Q: The target is an HTH hxlR-type domain-containing protein, with this sequence: MTDDVFLADCRARLGFDLLSNTWNAVVLWALRDGPRRPVELTERIGGISSKVLTETLRRLQFNGLVARQVRADAPSRVEYQLTDLGRTLLAPIGAVGVWAFENGDDVMAAQEASCTPGTPASESPPTR

The starting design is an 87-residue minibinder: GDEEFKRAVLALAARMDDEELEGFMGYAFLAMLSQLRNLREVEAELGSGGATEEEVERARAFFEKYKRLFEIVKEYYKERREARAAQ

Predicted structure:
């Protein structure tokens, strides 16, 4: 019997997978105040395509984090809302916020240095 | 413009308790990183002909907007934490 214990098979992986696609967290947060239609989410989030939003919502629904509702008085109108399980991820998003408060500028500085064309030569020797 | 955007963001942040504000910061930071990743992907597609300069400019504008959002929320959080520590 092979006991295949990888990070992919532990409970920590579930949290990591759900937050590793940053659109997941963005959409979950956008739903924190109540049900939203997809067009409302596109407007609130900005920079997300309808295709990416649809895929994100389907993934979140599959994982039990959002619920899709068809309104009885407007059956062509679909809304999404957080489930109780989905709401539990708002606290981890807050933990990222605190971490980003302390460290986000360093992350951005590193990103900008990597993207600068013709990066100035460092006086320090390269790490081998 | 920017002053109107900042005013709107601060109005929202002022209604949040500490946990909500921390979540707002997390959202802004993650959205900023998502937009930066999107911008880099679109820029790479420009070189191969898979994207237009207009698409790159639009992606950059979204990145800059979320970067600005994160900056505003972070500064407000700092100021609120400092004000409470002074009591």
């Amino acid at each position: 019997m092979t006991d295949d214990v990888f990070l992919a098979d532990c409970r920590a992986r579930l949290g990591f997978d759900l937050l590793s696609n940053t659109w997941n967290a963005v959409v979950l947060w956008a739903l924190r105040d109540g049900p939203r239609r997809p067009v409302e989410l596109t407007e609130r989030i900005g920079g997300i395509s309808s295709k990416v939003l649809t895929e994100t919502l389907r993934r979140l629904q599959f994982n039990g984090l959002v619920a899709r509702q068809v309104r009885a008085d407007a059956p062509s109108r679909v809304e999404y809302q957080l489930t109780d399980l989905g709401r539990t991820l708002l606290a981890p998003i807050g933990a990222v916020g605190v971490w980003a408060f302390e460290n986000g500028d360093d992350v951005m500085a590193a990103q900008e240095a990597s993207c600068t064309p013709g990066t100035p030569a460092s006086e320090s020797p390269p790490t081998r | 413009g920017d002053e109107e955007f900042k005013r709107a963001v601060l109005a929202l942040a002022a209604r949040m308790d500490d946990e909500e504000l921390e979540g707002f910061m997390g959202y802004a930071f993650l959205a900023m990183l998502s937009q930066l990743r999107n911008l880099r992907e679109v820029e790479a597609e420009l070189g191969s002909g898979g994207a237009t300069e207009e698409e790159v400019e639009r992606a950059r504008a979204f990145f800059e907007k979320y970067k600005r959002l994160f900056e505003i929320v972070k500064e407000y959080y700092k100021e609120r934490r400092e004000a409470r520590a002074a009591q």

Where do they meet?

A: The binder's second and third helices lie against a mostly helical site. It includes the target's Thr22, Trp23, Val26 and Trp29, a loop from Ile45 to Gly47, and a stretch from Gly94 to Cys115, where small residues such as Gly97 and Ala100 sit among bulky ones such as Phe101 and Met108. All structures and effects on binding here are computed predictions, not laboratory measurements. Each swap is made in the best design so far, the parent, and judged against it.

Q: True or false: the F70I design is predicted to bind less tightly than the starting one.

A: True, far less tightly. The binder's Phe70, in helix 3, rests on the target's Ala100, and with isoleucine the binder cannot be placed reliably. A shorter, branched side chain may fail to reach alanine's small methyl group.

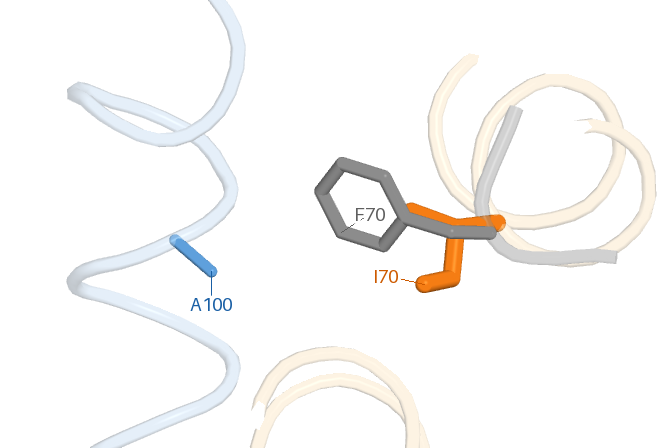
F70I is laid onto the parent's pose, with the old side chain gray, the new one orange and the target's Ala100 blue. Each close-up shows one of several predicted models, with close polar atoms joined by dashes; the text follows the consensus of the predictions, so the two can differ.

Q: If we introduce M25S, should we expect the binder to improve?

A: No, expect a steep decline. Met25, in the binder's helix 2, covers the target's Gly97 and Phe101, while the serine design has no dependable pose. Glycine leaves room on a helix surface, which a small, polar serine probably cannot fill.

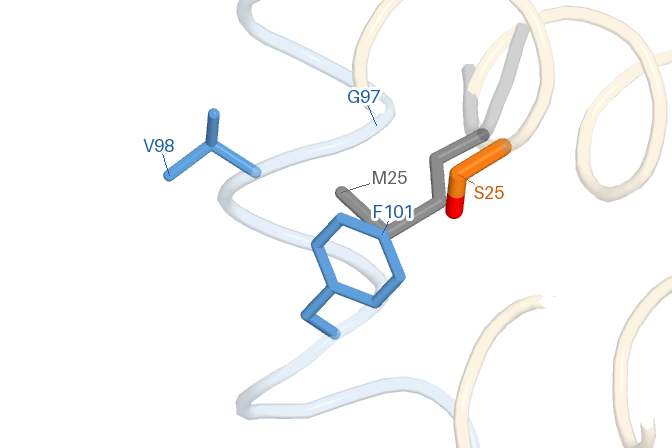
M25S is shown with the target's Gly97, Val98 and Phe101.

Q: Does F29W bring about stronger predicted binding than the parent's?

A: Yes, stronger binding is predicted, and this design becomes the parent. In helix 2, the binder's Phe29 touches the target's Trp99, Ala100, Gly104 and Val107. Tryptophan trades Trp99 for Met108 and keeps the rest, so its broader ring plausibly covers the surface around Gly104 better. Elsewhere, the backbone of the binder's Gly23 gains a hydrogen bond to the target's own Trp29, and the binder's Arg81 gains a salt bridge with the target's Glu102.

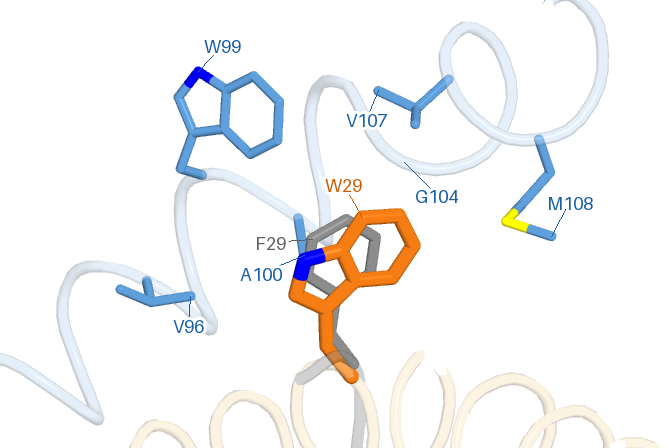
F29W appears among the target's Trp99, Ala100, Gly104, Val107 and Met108.

Q: True or false: adding Y27W loosens predicted binding relative to this new parent.

A: True, and by a large margin. The binder's Tyr27, in helix 2, lies against the target's Val26 and Trp29, and so does the tryptophan that replaces it. The contacts don't explain the drop.

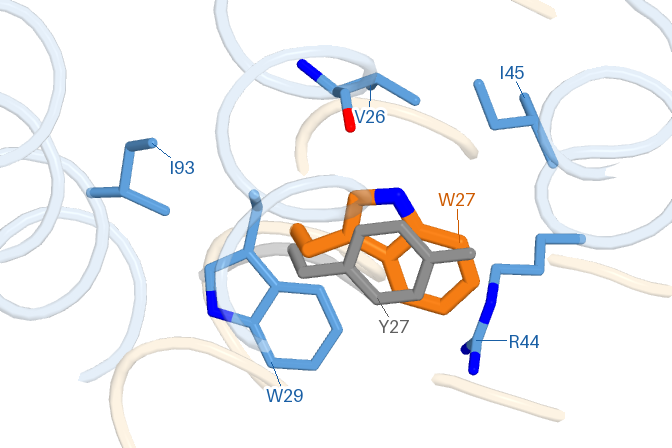
Y27W is drawn with the target's Val26, Trp29, Arg44 and Ile45.

Q: Should we expect an improvement from M25F?

A: No, expect much weaker binding. Methionine's fit against the target's Gly97 and Phe101 gives way to a complex too uncertain to interpret. Being hydrophobic is apparently not enough here, and a rigid ring may not settle where a flexible chain does.

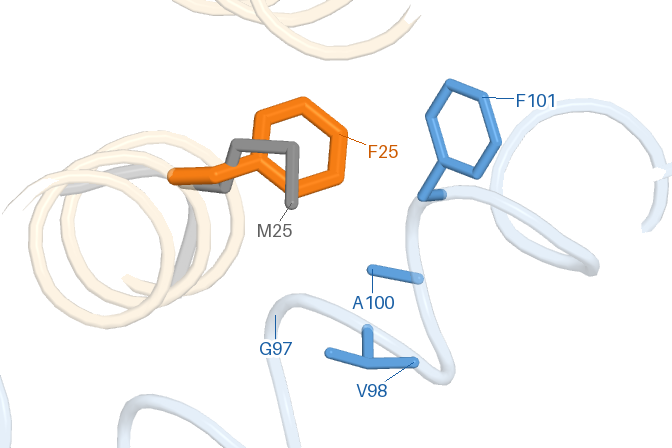
M25F is seen beside the target's Gly97, Ala100 and Phe101.

Q: Does M25Q strengthen binding in the predictions?

A: No, modelled binding weakens sharply. Glutamine still meets the target's Gly97 and Phe101, and even adds a hydrogen bond to the Gly97 backbone, but the binder's Gly23 loses its bond to the target's Trp29. Burying a polar amide probably costs more than the new bond repays.

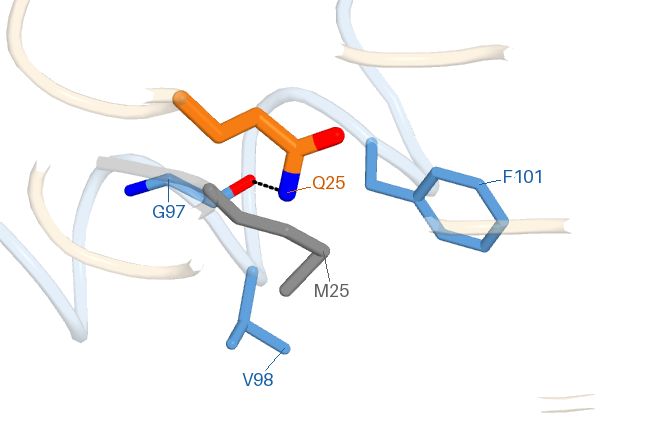
M25Q is pictured with the target's Gly97, Val98 and Phe101.

Q: True or false: the M16I design is expected to bind less tightly than the parent.

A: True, the predicted hold is weaker. Met16, in a binder loop, only grazes the target's Trp29 and Arg32, and isoleucine makes no lasting contact. So faint a contact hardly explains the result, though a branched side chain might suit the loop less well.

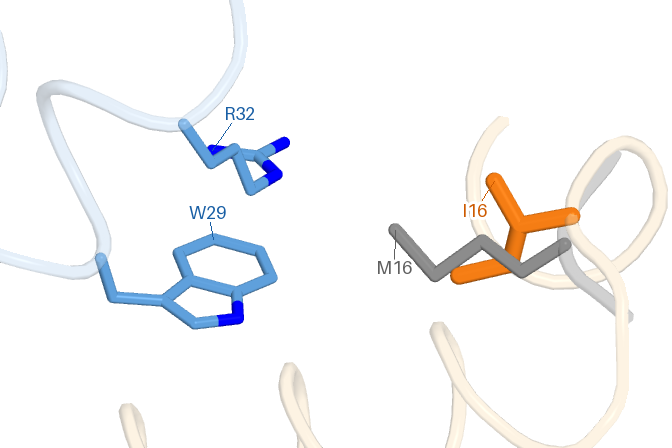
M16I is shown with the target's Trp29 and Arg32.

Q: If we introduce G23F, should the binder get better?

A: No, expect it to get far worse. The binder's Gly23, in helix 2, hydrogen-bonds through its backbone to the target's Trp29, and with phenylalanine no trustworthy arrangement emerges. Having no side chain likely lets the helix approach closely, where a ring would get in the way.

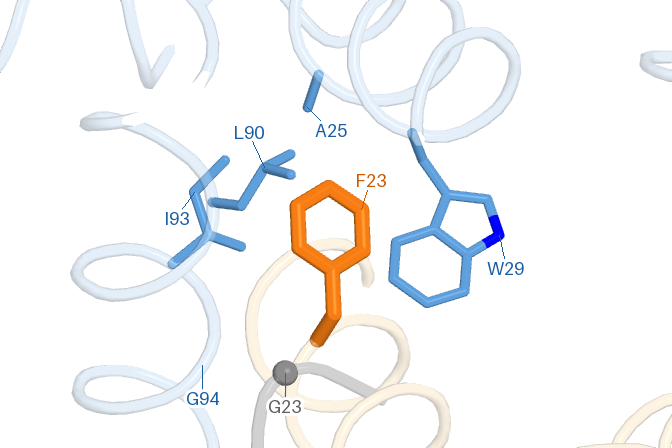
G23F appears with the target's Ala25, Trp29, Ile93 and Gly94.

Q: Does F24L give tighter predicted binding?

A: No, it is predicted to weaken. The binder's Phe24, in helix 2, leans on the target's Trp29, which leucine only brushes. The salt bridge from the binder's Arg81 to the target's Glu102 also disappears. A flat aromatic ring probably offers the tryptophan more surface than leucine can.

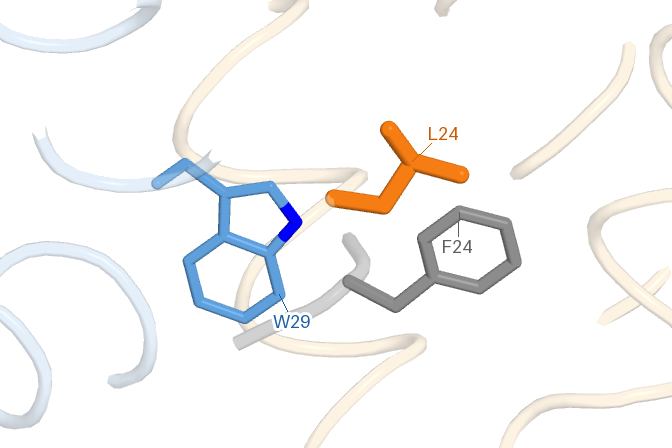
F24L is drawn beside the target's Trp29.

Q: True or false: E22L lowers the computed affinity.

A: True, the computed loss is large. The binder's Glu22, in helix 2, lies across the target's Gly94 and Val98, and the leucine design has no convincing placement. Those nonpolar contacts don't account for the loss. Perhaps glutamate's carbon stem does the packing while its charged tip stays in water.

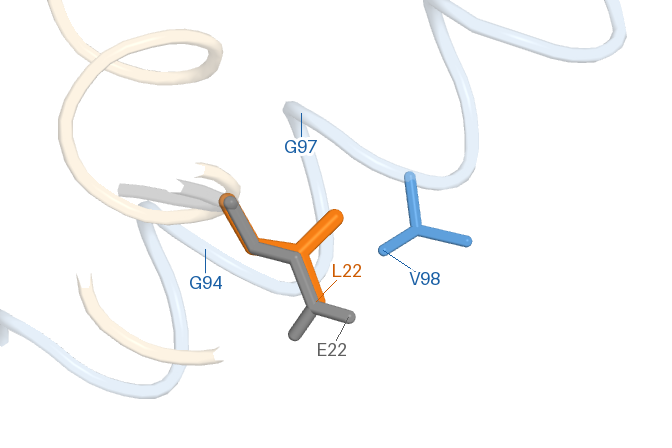
E22L is laid onto the parent's pose, with the target's Gly94, Gly97 and Val98.

Q: Would we expect F70M to improve the binder?

A: No, expect no meaningful change, so the parent keeps Phe70. Methionine sits against the target's Ala100 just as phenylalanine does. That suggests this position needs nonpolar reach more than it needs a ring.

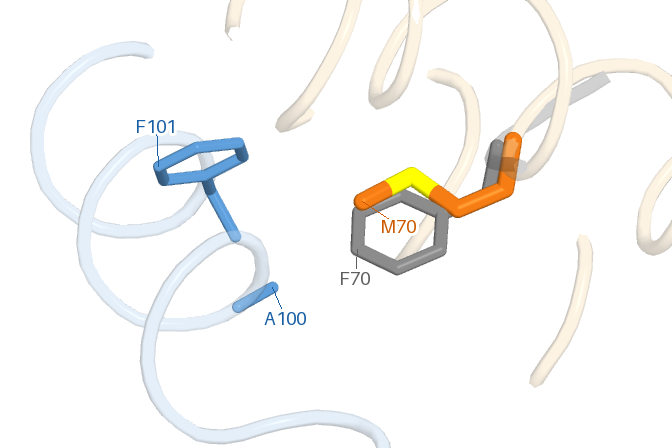
F70M is shown with the target's Ala100 and Phe101.

Q: Does S34W bring about stronger modelled binding?

A: No, the prediction is weaker binding. The binder's Ser34, in helix 2, hydrogen-bonds to the target's Thr22 and touches its Trp23. Tryptophan merely presses on Thr22. The binder's Met16 now settles on the target's Trp29, but that seems not to make up for losing the small hydroxyl group's fit.

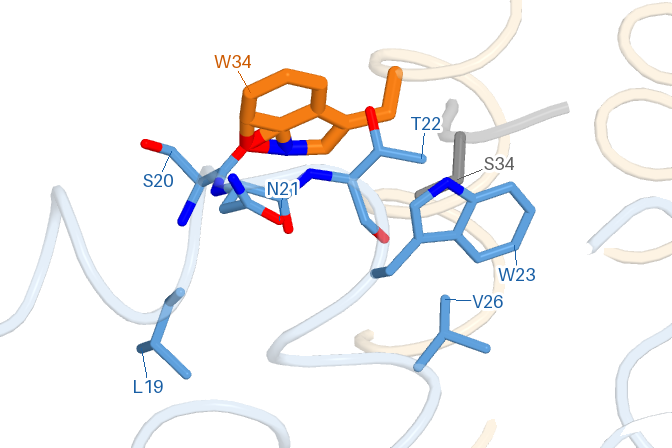
S34W is seen with the target's Thr22, Trp23 and Val26.

Q: True or false: the F70T design is predicted to hold the target less tightly.

A: True, much less tightly. Threonine keeps no steady contact with the target, giving up the one with Ala100, and the bond between the binder's Gly23 and the target's Trp29 goes too. This short, branched, partly polar side chain likely leaves a gap.

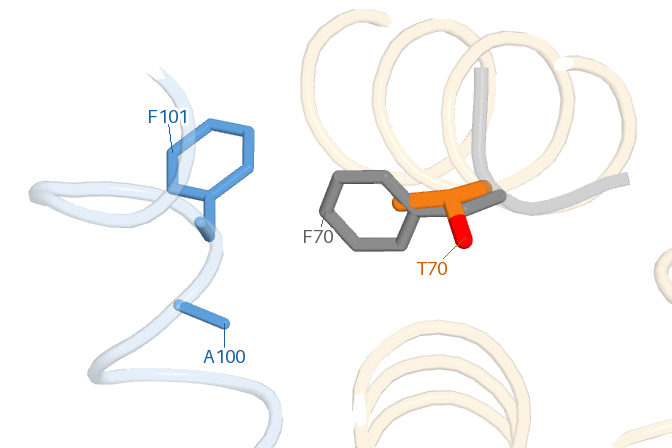
F70T is pictured with the target's Ala100 and Phe101.

Q: If we introduce Y27T, should we expect a gain?

A: No, expect a decline. Threonine retains tyrosine's contacts with the target's Val26 and Trp29, and the binder's Leu36 picks up the target's Gln111, so the contacts offer no clear cause. With larger and smaller replacements both faring worse, tyrosine's size and shape may be what fits.

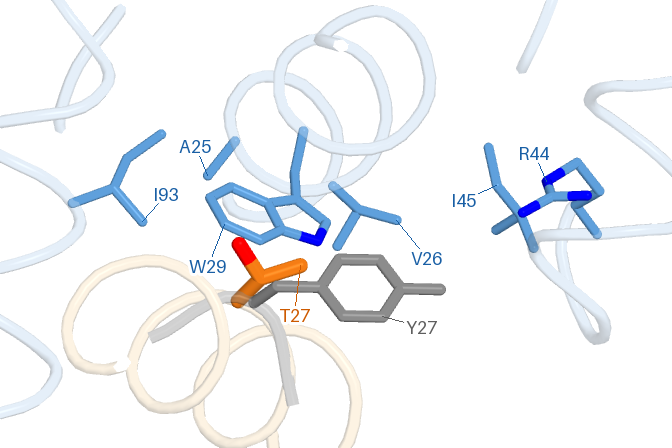
Y27T appears with the target's Ala25, Val26 and Trp29.

Q: Does F70L tighten predicted binding?

A: No, predicted binding weakens. Leucine loses phenylalanine's contact with the target's Ala100, and the binder's Gly23 again lets go of the target's Trp29. Leucine is about as large as methionine but branched and less extended, which supports the idea that reach matters.

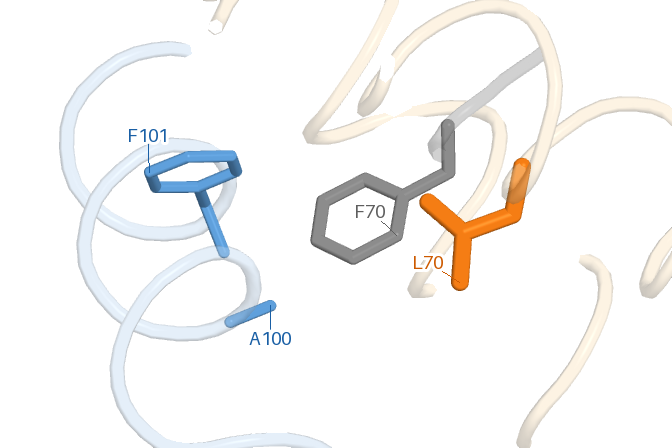
F70L is drawn with the target's Ala100 and Phe101.

Q: True or false: E20I is expected to weaken binding.

A: True, weaker binding is expected. The binder's Glu20, in helix 2, sits near the target's Asp33, another negative charge. Isoleucine removes that pairing and touches the target's Trp29. Both changes look helpful, so the contacts leave this result unexplained.

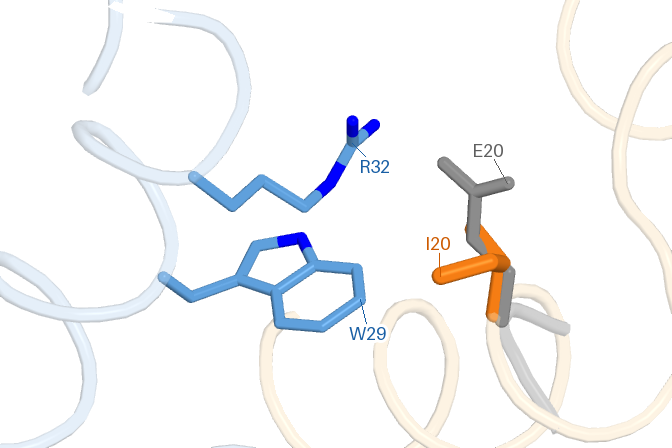
E20I is shown with the target's Trp29 and Arg32.

Q: Should we expect Y66W to make a better binder?

A: No, expect a poorer one. The binder's Tyr66, in helix 3, hydrogen-bonds to the backbone of the target's Ile45. Tryptophan rests on Ile45 and bonds to the neighbouring Gly46 backbone instead, while the binder's Ala31 gains contact with the target's Val26. Nothing there clearly explains the decline, although the bulkier ring may fit the loop less comfortably.

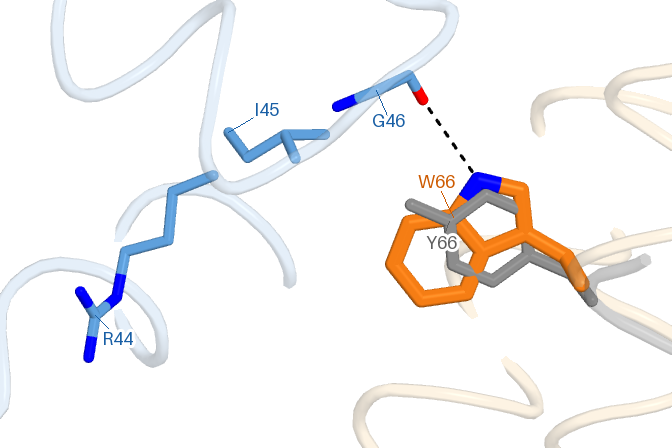
Y66W is seen beside the target's Arg44, Ile45 and Gly46.

Q: Does Q35N bring about stronger predicted binding than the parent's?

A: Yes, far stronger binding is predicted, and this design, which retains F29W, becomes the parent. The binder's Gln35, in helix 2, hydrogen-bonds to the backbone of the target's Gly46 and touches Gly47. Asparagine, one carbon shorter, keeps only the bond.

Nearby, the binder's Asn38 gains a hydrogen bond to the target's Gly47 backbone, and its Ala31 meets the target's Val26. The binder's Tyr66 gives up its bond to the target's Ile45 and rests on Gly46. The shorter amide plausibly lets the helix nestle against this loop, whose glycines leave the backbone accessible.

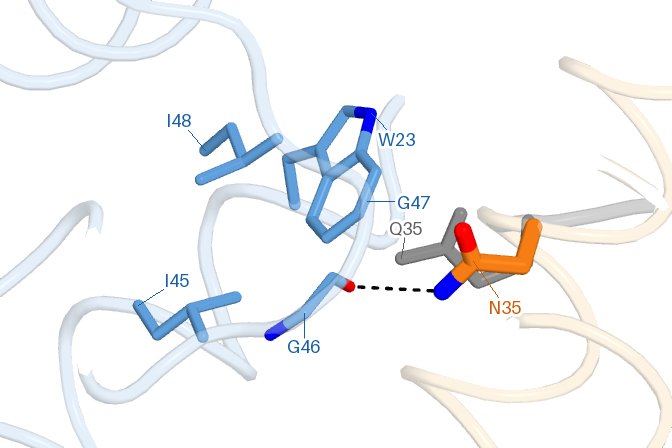
Q35N appears with the target's Trp23, Ile45, Gly46 and Gly47.

Q: True or false: the R81M design is predicted to bind less tightly than that parent.

A: False; predicted binding is roughly equal, and Arg81 stays. In this parent, that helix 3 residue only skims the target's Phe101 and Glu102, and methionine has no persistent contact. The position appears peripheral, despite its earlier salt bridge.

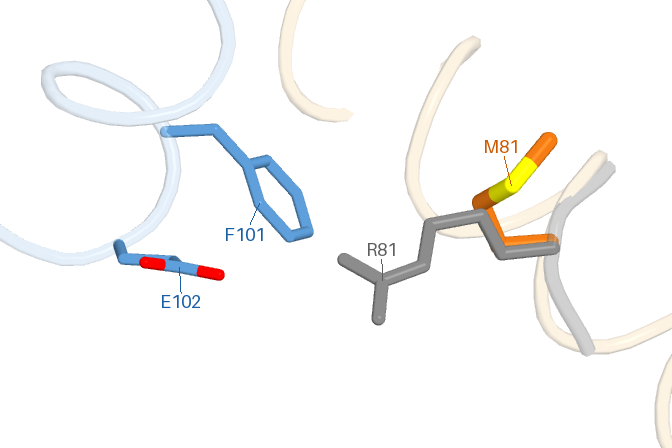
R81M is pictured with the target's Phe101 and Glu102.

Q: Which design comes out best overall?

A: F29W+Q35N, which is predicted to bind far better than the starting design and has a confidently modelled interface. Its sequence is: GDEEFKRAVLALAARMDDEELEGFMGYAWLAMLSNLRNLREVEAELGSGGATEEEVERARAFFEKYKRLFEIVKEYYKERREARAAQ

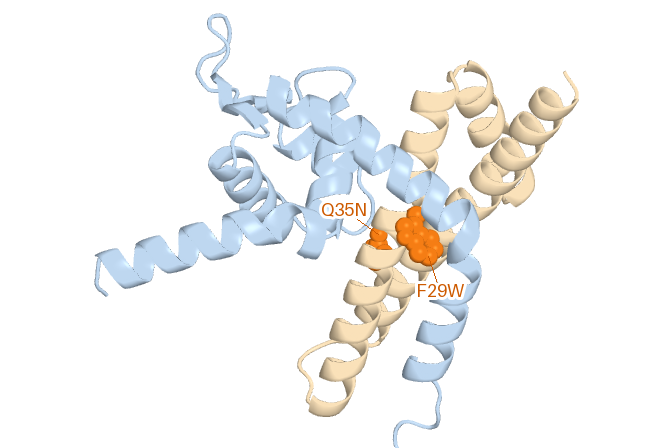
The whole final complex shows the target in pale blue and the binder in pale orange, with the F29W+Q35N side chains as orange spheres.

Q: So what does this target want from a binder?

A: The predictions favor nonpolar side chains matched to the spaces around the target's small helical residues. That means tryptophan at binder position 29, over the target's Ala100, Gly104, Val107 and Met108, and methionine at 25, over its Gly97 and Phe101. Binder position 70 seems to need the reach of phenylalanine or methionine to meet the target's Ala100.

Around the target's Trp29, they favor the binder's aromatic Phe24 and Tyr27, with Gly23 apparently leaving room for a close approach. Compact polar groups suit the hydrogen-bonding spots: the binder's Ser34 at the target's Thr22, and its Asn35 and Asn38 along the backbone of the target's Gly46 and Gly47. In the best design the binder's Tyr66 also bonds to that loop, and its Glu20, Lys67 and Lys74 form salt bridges with the target's Arg32, Glu112 and Asp105, respectively, though no swap probes those lysines.

On the binder, the predictions disfavor a bulky ring at 23 or 34, tryptophan at 27 or 66, polar or aromatic replacements at 25, and shorter, branched side chains at 16, 24, 27 or 70. They also disfavor trading Glu20 or Glu22 for a branched hydrophobic residue. An added contact often comes with weaker predicted binding here, so each swap is best judged by how the whole interface responds.